User: The target is a bacterial HTH gntR-type domain-containing protein: MTEWNDNQPIFRQLADRITEQILQGIWCEGEALPSVRSVAADLKINHLTVMKGYQLLVDEGLVEKKRGQGMFVADGAVGQLKSNQRQDFIEQQIPSIASKLQQLDISLDEFINQLKQHAEDKS

The starting design is a 63-residue minibinder: SKEAVRERFKAFVRRYFAENGLDEDFLEEFLADVDAVEWSGPAEELLEHFNIPKDEFPGAYDQ

Predicted structure:
Amino acid sequence: MTEWNDNQPIFRQLADRITEQILQGIWCEGEALPSVRSVAADLKINHLTVMKGYQLLVDEGLVEKKRGQGMFVADGAVGQLKSNQRQDFIEQQIPSIASKLQQLDISLDEFINQLKQHAEDKS
Amino acid sequence: SKEAVRERFKAFVRRYFAENGLDEDFLEEFLADVDAVEWSGPAEELLEHFNIPKDEFPGAYDQ
Repeated sequence: MTEWNDNQPIFRQLADRITEQILQGIWCEGEALPSVRSVAADLKINHLTVMKGYQLLVDEGLVEKKRGQGMFVADGAVGQLKSNQRQDFIEQQIPSIASKLQQLDISLDEFINQLKQHAEDKS
Repeated sequence: SKEAVRERFKAFVRRYFAENGLDEDFLEEFLADVDAVEWSGPAEELLEHFNIPKDEFPGAYDQ
């Protein structure tokens, strides 16, 4: 995955990708993240850009830099991310979905049935 | 010289870190990496080690 969006700086996109990976459980709390050198080599991006991406995550409290040991997922990062994304989903995304259902003439019953189908064995 | 190129690059890095708000811990680690790098002398080779485009290094413009 080396494709980058032109709409945002690469360091922001890198930070967003790592954030999503933390939320998805690819990186667990307390787990070491790849080194700056490893990320730069794998993604073929500037070391300085990788450092800016990691600095964003440190500033947000999602990542902890341990001197001489590297970067680690901060304790509480998953909870913080889930809380923020839950609020955004309810306040921003649900209204957008409701507008789209109206545009496409999808009933709430049909929408609920589709949600149940994709949720599978979770009900 | 190789030593002169290294010192100009380190000066650029210090400035970059100050201008972009990067922590001292990142700076110390990066400068240590710069000191440890082995290259044949050309500034371009040093930049390639860090994947930095040569038009981002102001060494040619600071002379």

Where do they meet?

Reply: The site includes the target's nonpolar Leu48 and Met51, polar Asn46, His47 and Gln55, and basic Arg37, Lys52, Lys65 and Arg67. All structures and binding outcomes here are computed, not measured. Each design is built on and compared with the reference, the best binder so far.

User: The first design changes binder Phe12 to Trp, Phe30 to Gln and Glu56 to Val. Both rings touch target Leu48, Phe30 also meets His47 and Met51, and Glu56 hydrogen-bonds to target Asn46. True or false: this costs binding.

Reply: True, the predicted loss is large, and no reliable binding arrangement emerges. Losing both nonpolar packing and a hydrogen bond may be responsible, but the substitutions cannot be separated.

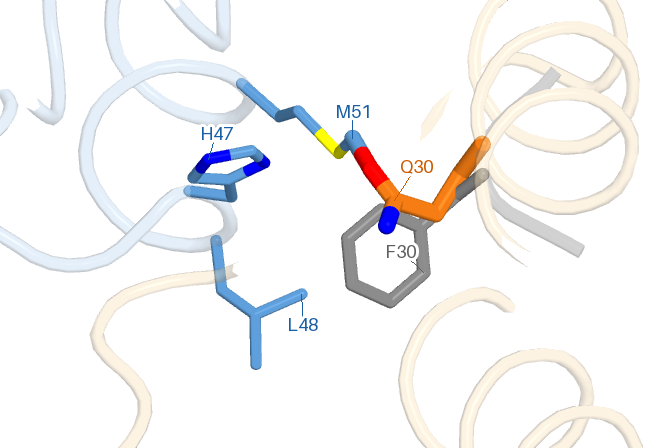
Phe30 to Gln beside target His47, Leu48 and Met51, with the old side chain gray, the new one orange and target residues blue. Here and below, any dashes link polar atoms that lie close in one sampled model; the description keeps to bonds found in a majority of the models.

User: Binder Gly21 grazes target Gln55, while Leu22 rests against target Met51, Lys52 and Gln55. Do Gly21 to His and Leu22 to Trp make a weaker or stronger partner?

Reply: Weaker, the prediction suggests, and the binder's placement becomes uncertain. This loop may need glycine's flexibility or lack room for tryptophan.

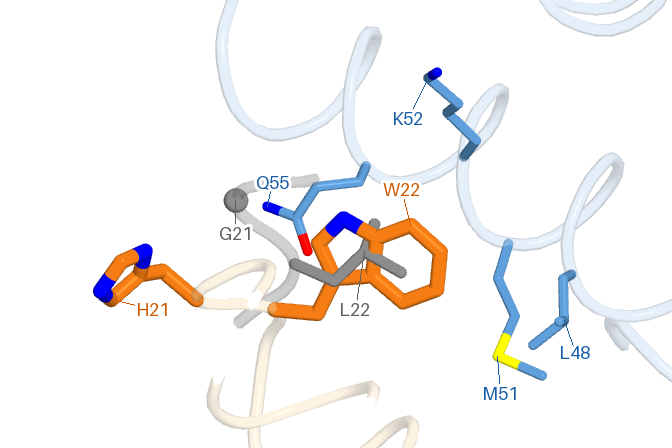
Leu22 to Trp and Gly21 to His near target Met51, Lys52 and Gln55.

User: Binder Asp23 hydrogen-bonds to target Gln55 through both side chain and backbone, and Phe50 lies against target His47, their backbones bonded. Say what Asp23 to Met with Phe50 to Tyr does to the interaction.

Reply: The pair tightens the modelled interaction, and this design becomes the reference. Met23 keeps the backbone bond and lies along target Gln55 and Lys65, while Tyr50 preserves the His47 contacts. Binder Asp25 and Asp33 gain salt bridges to target Arg67 and Arg37, respectively. Methionine plausibly suits the hydrocarbon stretch of Lys65, though either substitution could supply the gain.

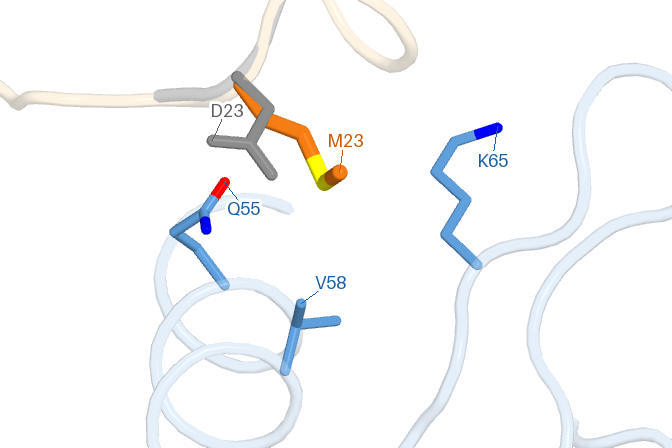
Asp23 to Met beside target Gln55, Val58 and Lys65.

User: Binder Phe12 touches target Leu48, and Asn51 hydrogen-bonds to the backbone of target Ile45. Are Phe12 to Val and Asn51 to His a gain or a loss?

Reply: A predicted loss. Val12 makes no lasting contact, and His51 only brushes target Ala40, Ala41, Ile45 and Asn46. Asparagine's small amide may reach that backbone in a way the histidine ring cannot.

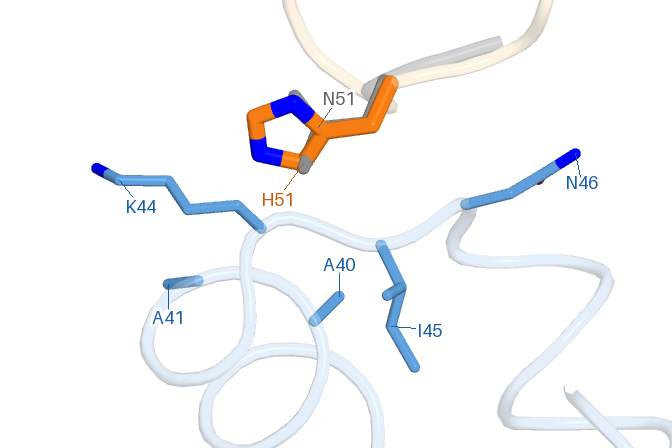
Asn51 to His near target Ala40, Ile45 and Asn46.

User: Binder Asp25 touches target Lys65 and pairs with Arg67, while Phe26 contacts target Met51, Tyr54, Lys65 and Met71. True or false: Asp25 to Glu with Phe26 to Met sacrifices binding.

Reply: False; predicted binding improves, and both substitutions enter the reference. Glu25 stays against Lys65 without the salt bridge, Met26 nestles against Met51 and Met71, and binder His49 meets target Arg37. A flexible nonpolar chain may fit the target's methionines better, but the contacts alone do not explain the gain.

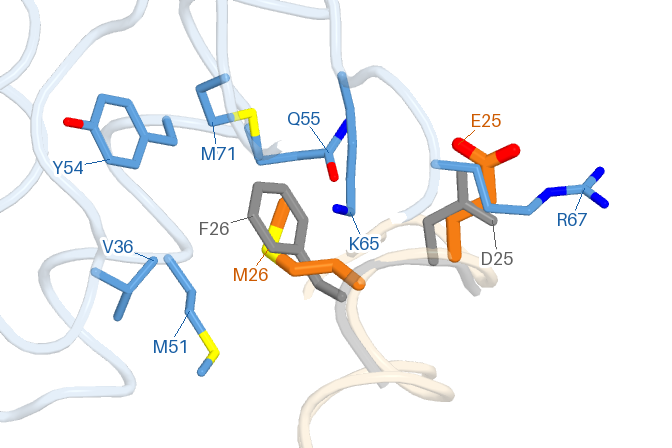
Phe26 to Met and Asp25 to Glu near target Met51, Lys65, Arg67 and Met71.

User: Binder Met23 contacts target Gln55 and Lys65, Glu25 also meets Lys65, and Met26 touches target Met51 and Met71. Is a design with Met23 to Asp, Glu25 to Asp and Met26 to Glu weaker or stronger?

Reply: Much weaker by prediction, with no dependable docking. Both aspartates are accommodated in the starting design, so suspicion falls on Glu26, which would bring charge to a nonpolar patch.

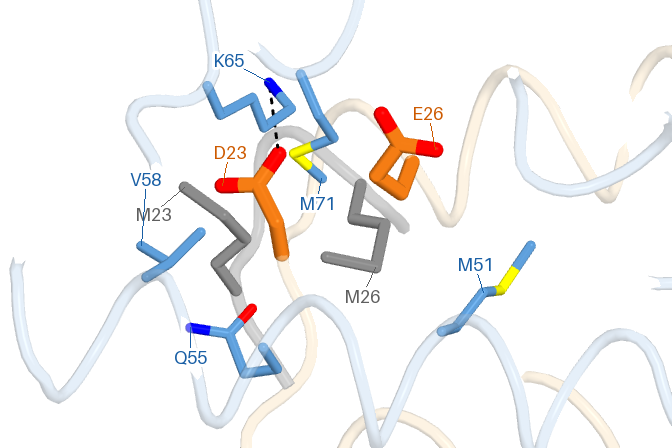
Met26 to Glu and Met23 to Asp near target Met51, Gln55, Lys65 and Met71.

User: Binder Pro42 and Pro58 sit in loops without consistently touching the target. What do Pro42 to Glu and Pro58 to Lys do to the interaction?

Reply: They loosen it greatly in the prediction, leaving the complex ill-defined. Direct contacts offer no explanation; perhaps the rigid prolines help hold the binder's shape.

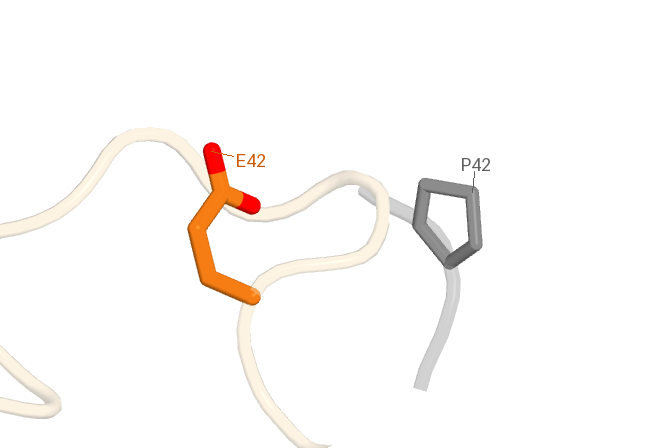
Pro42 to Glu, overlaid on the reference's pose, with no target residue close enough to draw.

User: Binder Phe12 leans on target Leu48, and Phe30 on target Met51. In your view, are Phe12 to Val and Phe30 to Trp a gain or a loss?

Reply: A large computed loss. Val12 loses contact, although Trp30 reaches target His47, Leu48 and Met51. Binder Tyr16 loses its packing against target Lys52, and Asn20 its hydrogen bond there. The bulkier ring may shift the binder, or valine may poorly support the first helix.

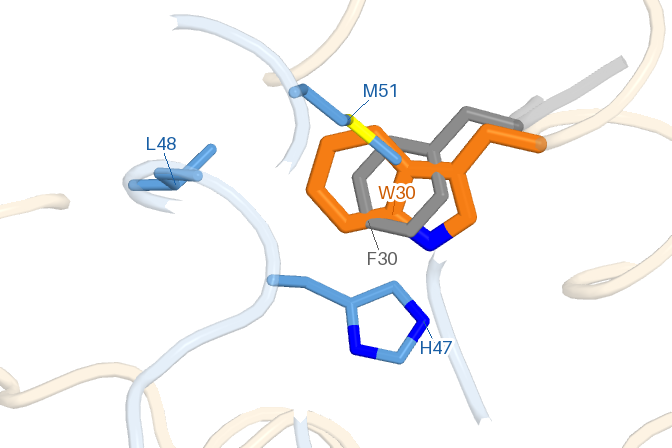
Phe30 to Trp beside target His47, Leu48 and Met51.

User: Binder Phe12 touches target Leu48, Tyr16 touches target Leu48 and Lys52, and Asp55 has no regular partner. True or false: Phe12 to Leu, Tyr16 to Phe and Asp55 to Ser cost binding.

Reply: False; this design gains predicted binding and becomes the reference. Phe16 keeps both contacts, while Leu12 and Ser55 make no stable ones. Binder Glu56 and Phe57 now close against target Leu48, although binder Asn20 loses its bond to Lys52. Repacking around Leu48 may help, but no single substitution can take the credit.

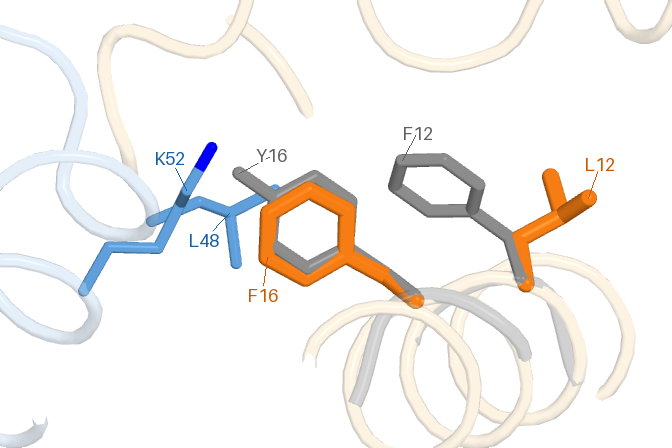
Tyr16 to Phe and Phe12 to Leu near target Leu48 and Lys52.

User: Binder Leu22 touches target Lys52 and Gln55, Glu29 pairs with target Lys65, and Tyr50 holds target His47. Do Leu22 to Ser, Glu29 to Tyr and Tyr50 to Thr give a weaker or stronger partner?

Reply: Far weaker, it appears from the prediction, which cannot place the binder reliably. Removing a salt bridge while shrinking two packing side chains probably strips away too much support.

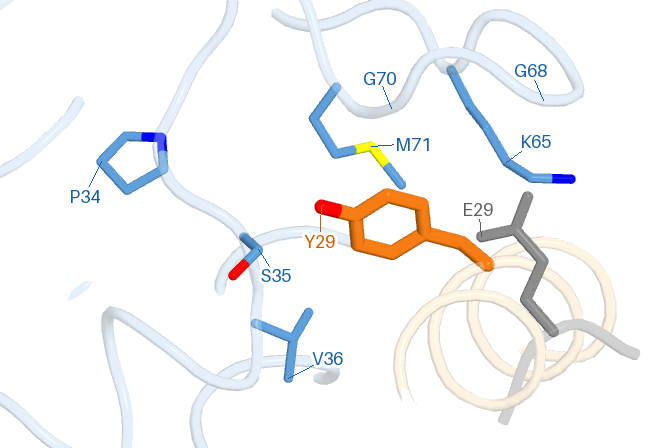
Glu29 to Tyr near target Val36, Lys65, Gly68 and Met71.

User: Binder Met26 meets target Met51, Glu28 pairs with target Arg67, and Ile52 touches target Leu48. Say what Met26 to Val, Glu28 to Tyr and Ile52 to Thr do.

Reply: They sharply loosen the predicted interaction, and no trustworthy complex results. Valine and threonine may fall short of the nonpolar surface, and tyrosine cannot replace the charge facing Arg67.

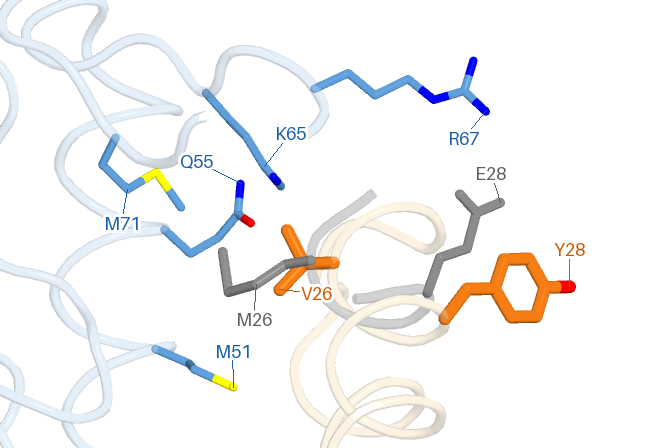
Met26 to Val and Glu28 to Tyr near target Met51, Arg67 and Met71.

User: Binder Asp33 forms a salt bridge with target Arg37, while Glu56 bonds to target Asn46 and touches Leu48. Are Asp33 to Gln and Glu56 to His a gain or a loss?

Reply: A heavy loss, as modelled. Gln33 has no persistent contact and His56 merely skims Asn46 and Leu48, although binder Asn20 regains its bond to target Lys52. One or both carboxylates probably help secure this side of the interface.

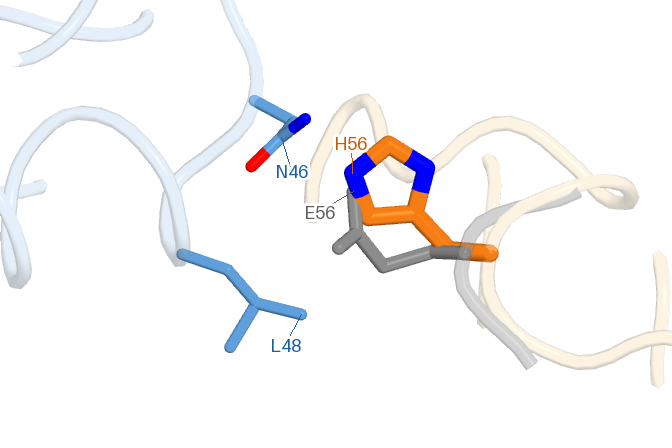
Glu56 to His beside target Asn46 and Leu48.

User: Binder Met26 rests on target Met51, and Glu56 engages target Asn46 and Leu48. True or false: Met26 to Asp with Glu56 to Phe weakens binding.

Reply: True, much of the predicted binding is lost. Asp26 trades Met51 for a salt bridge to target Lys65, and Phe56 touches Asn46 and Leu48 without the hydrogen bond. Binder Met23 also loses its backbone bond to target Gln55. The new charge pair seemingly cannot repay those losses.

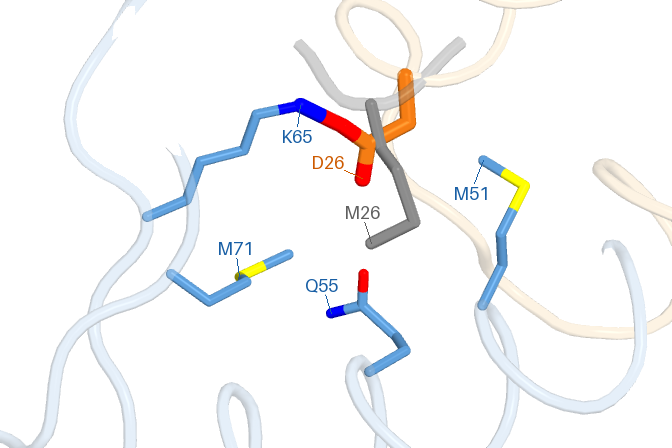
Met26 to Asp near target Met51, Gln55, Lys65 and Met71.

User: Binder Phe30, Tyr50 and Asn51 contact target Met51, His47 and the Ile45 backbone, respectively. Is the partner weaker or stronger with Phe30 to Met, Tyr50 to Asn and Asn51 to Phe?

Reply: It is expected to be far weaker, with no clear position on the target. Two packing rings disappear and phenylalanine's side chain cannot hydrogen-bond to Ile45, any of which could matter.

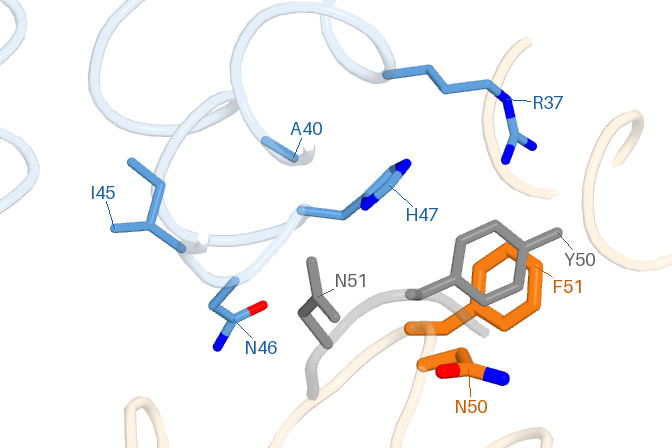
Tyr50 to Asn and Asn51 to Phe, overlaid on the reference's pose, near target Ile45, Asn46 and His47.

User: Binder Glu25 lies along target Lys65, Tyr50 against target His47, and Asn51 bonds to target Ile45. What do Glu25 to Asp, Tyr50 to Phe and Asn51 to Asp do?

Reply: They greatly loosen the computed interaction. Asp25 adds a salt bridge to target Arg67, but Phe50 keeps only a backbone bond to His47. Asp51 touches target Asn46 instead of Ile45, and binder Glu56 loses its bond to Asn46. Since Asp25 and Phe50 occur in earlier references, Asp51 is the likeliest cause: its side chain cannot donate a hydrogen bond.

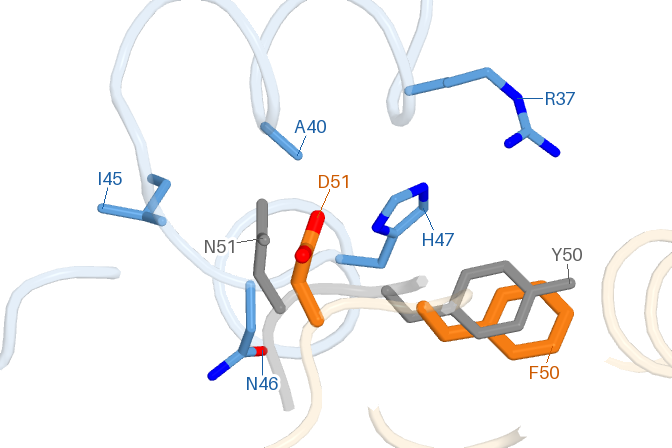
Tyr50 to Phe and Asn51 to Asp near target Ile45, Asn46 and His47.

User: Binder Met23 spans target Gln55, Val58 and Lys65, and Tyr50 sits against target His47. Would you call Met23 to Gln with Tyr50 to Thr a gain or a loss?

Reply: A large predicted loss, with the docking left uncertain. Glutamine may be too polar for Val58, and threonine too small to cover His47.

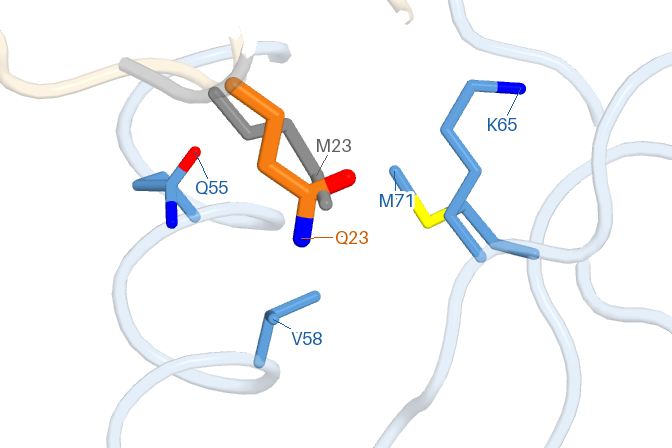
Met23 to Gln, overlaid on the reference's pose, near target Gln55, Val58 and Lys65.

User: Binder Phe16 touches target Leu48 and Lys52, and Glu56 meets target Asn46 and Leu48. True or false: Phe16 to Arg and Glu56 to Arg cost binding.

Reply: True, predicted binding falls steeply, and no convincing complex forms. Added positive charge likely suits neither nonpolar Leu48 nor basic Lys52.

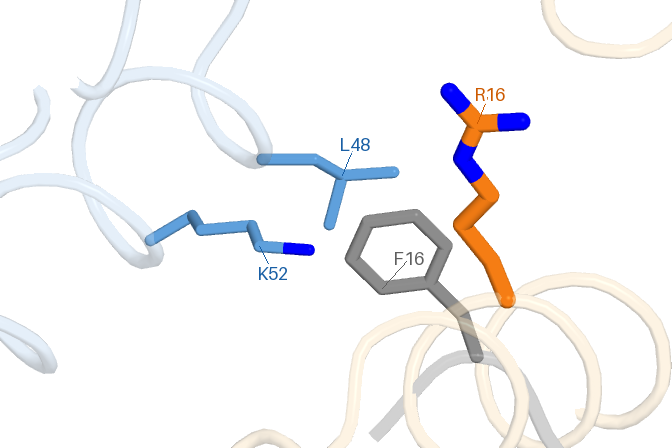
Phe16 to Arg beside target Leu48 and Lys52.

User: Binder Glu29 pairs with target Lys65, and Tyr50 covers target His47. Do Glu29 to Leu and Tyr50 to Glu make a weaker or stronger partner?

Reply: Much weaker, according to the prediction, which settles on no reliable arrangement. Losing the salt bridge, the aromatic packing or both could account for it.

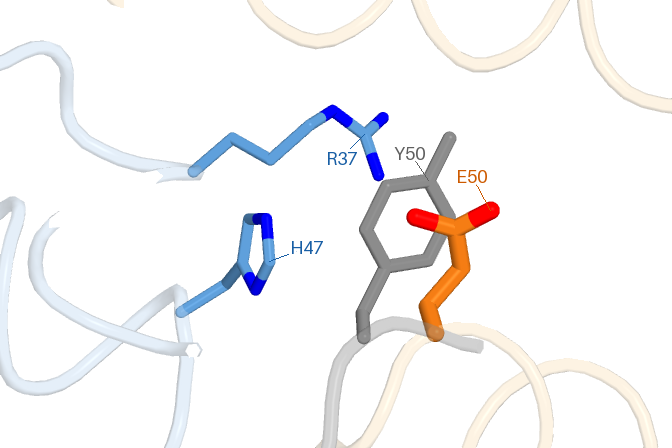
Tyr50 to Glu, overlaid on the reference's pose, near target Arg37 and His47.

User: Which design is best overall?

Reply: The reference carrying Phe12 to Leu, Tyr16 to Phe, Asp23 to Met, Asp25 to Glu, Phe26 to Met, Phe50 to Tyr and Asp55 to Ser. It is predicted to bind far better than the start, with a confidently modelled interface.

Its sequence is: SKEAVRERFKALVRRFFAENGLMEEMLEEFLADVDAVEWSGPAEELLEHYNIPKSEFPGAYDQ

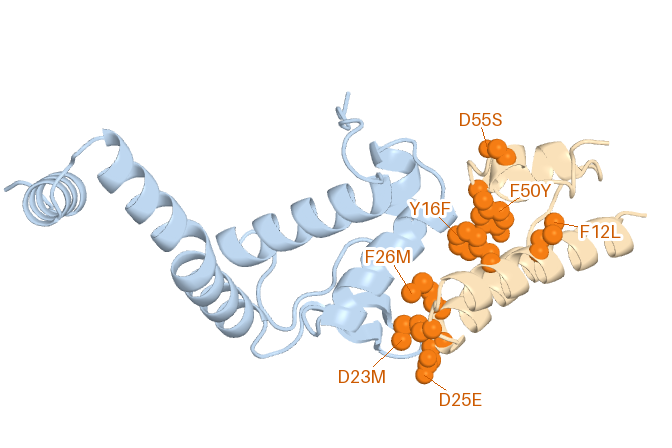
The final complex, with the target pale blue, the binder pale orange and side chains that differ from the start as orange spheres.

User: What does this target want from a binder?

Reply: The predictions favor a nonpolar center: binder Phe16, Ile52 and Phe57 around target Leu48, and binder Phe17, Met26 and Phe30 against target Met51. Beside it, binder Leu22 and Met23 cover target Gln55, and an aromatic Tyr50 lies against target His47.

At the rim, they favor an amide at binder position 51 for the target's Ile45 backbone, and acids at 28, 29, 33 and 56 for target Arg67, Lys65, Arg37 and Asn46, respectively.

Because the substitutions come in groups, single-position lessons remain inferences. Still, the predictions argue against charge at binder positions 16 and 26, nonaromatic residues at 50, tryptophan at 22 or 30, and replacing Asn51, Glu56 or the pair Pro42 and Pro58. They also disfavor gaining a salt bridge at the expense of nonpolar packing and backbone hydrogen bonds.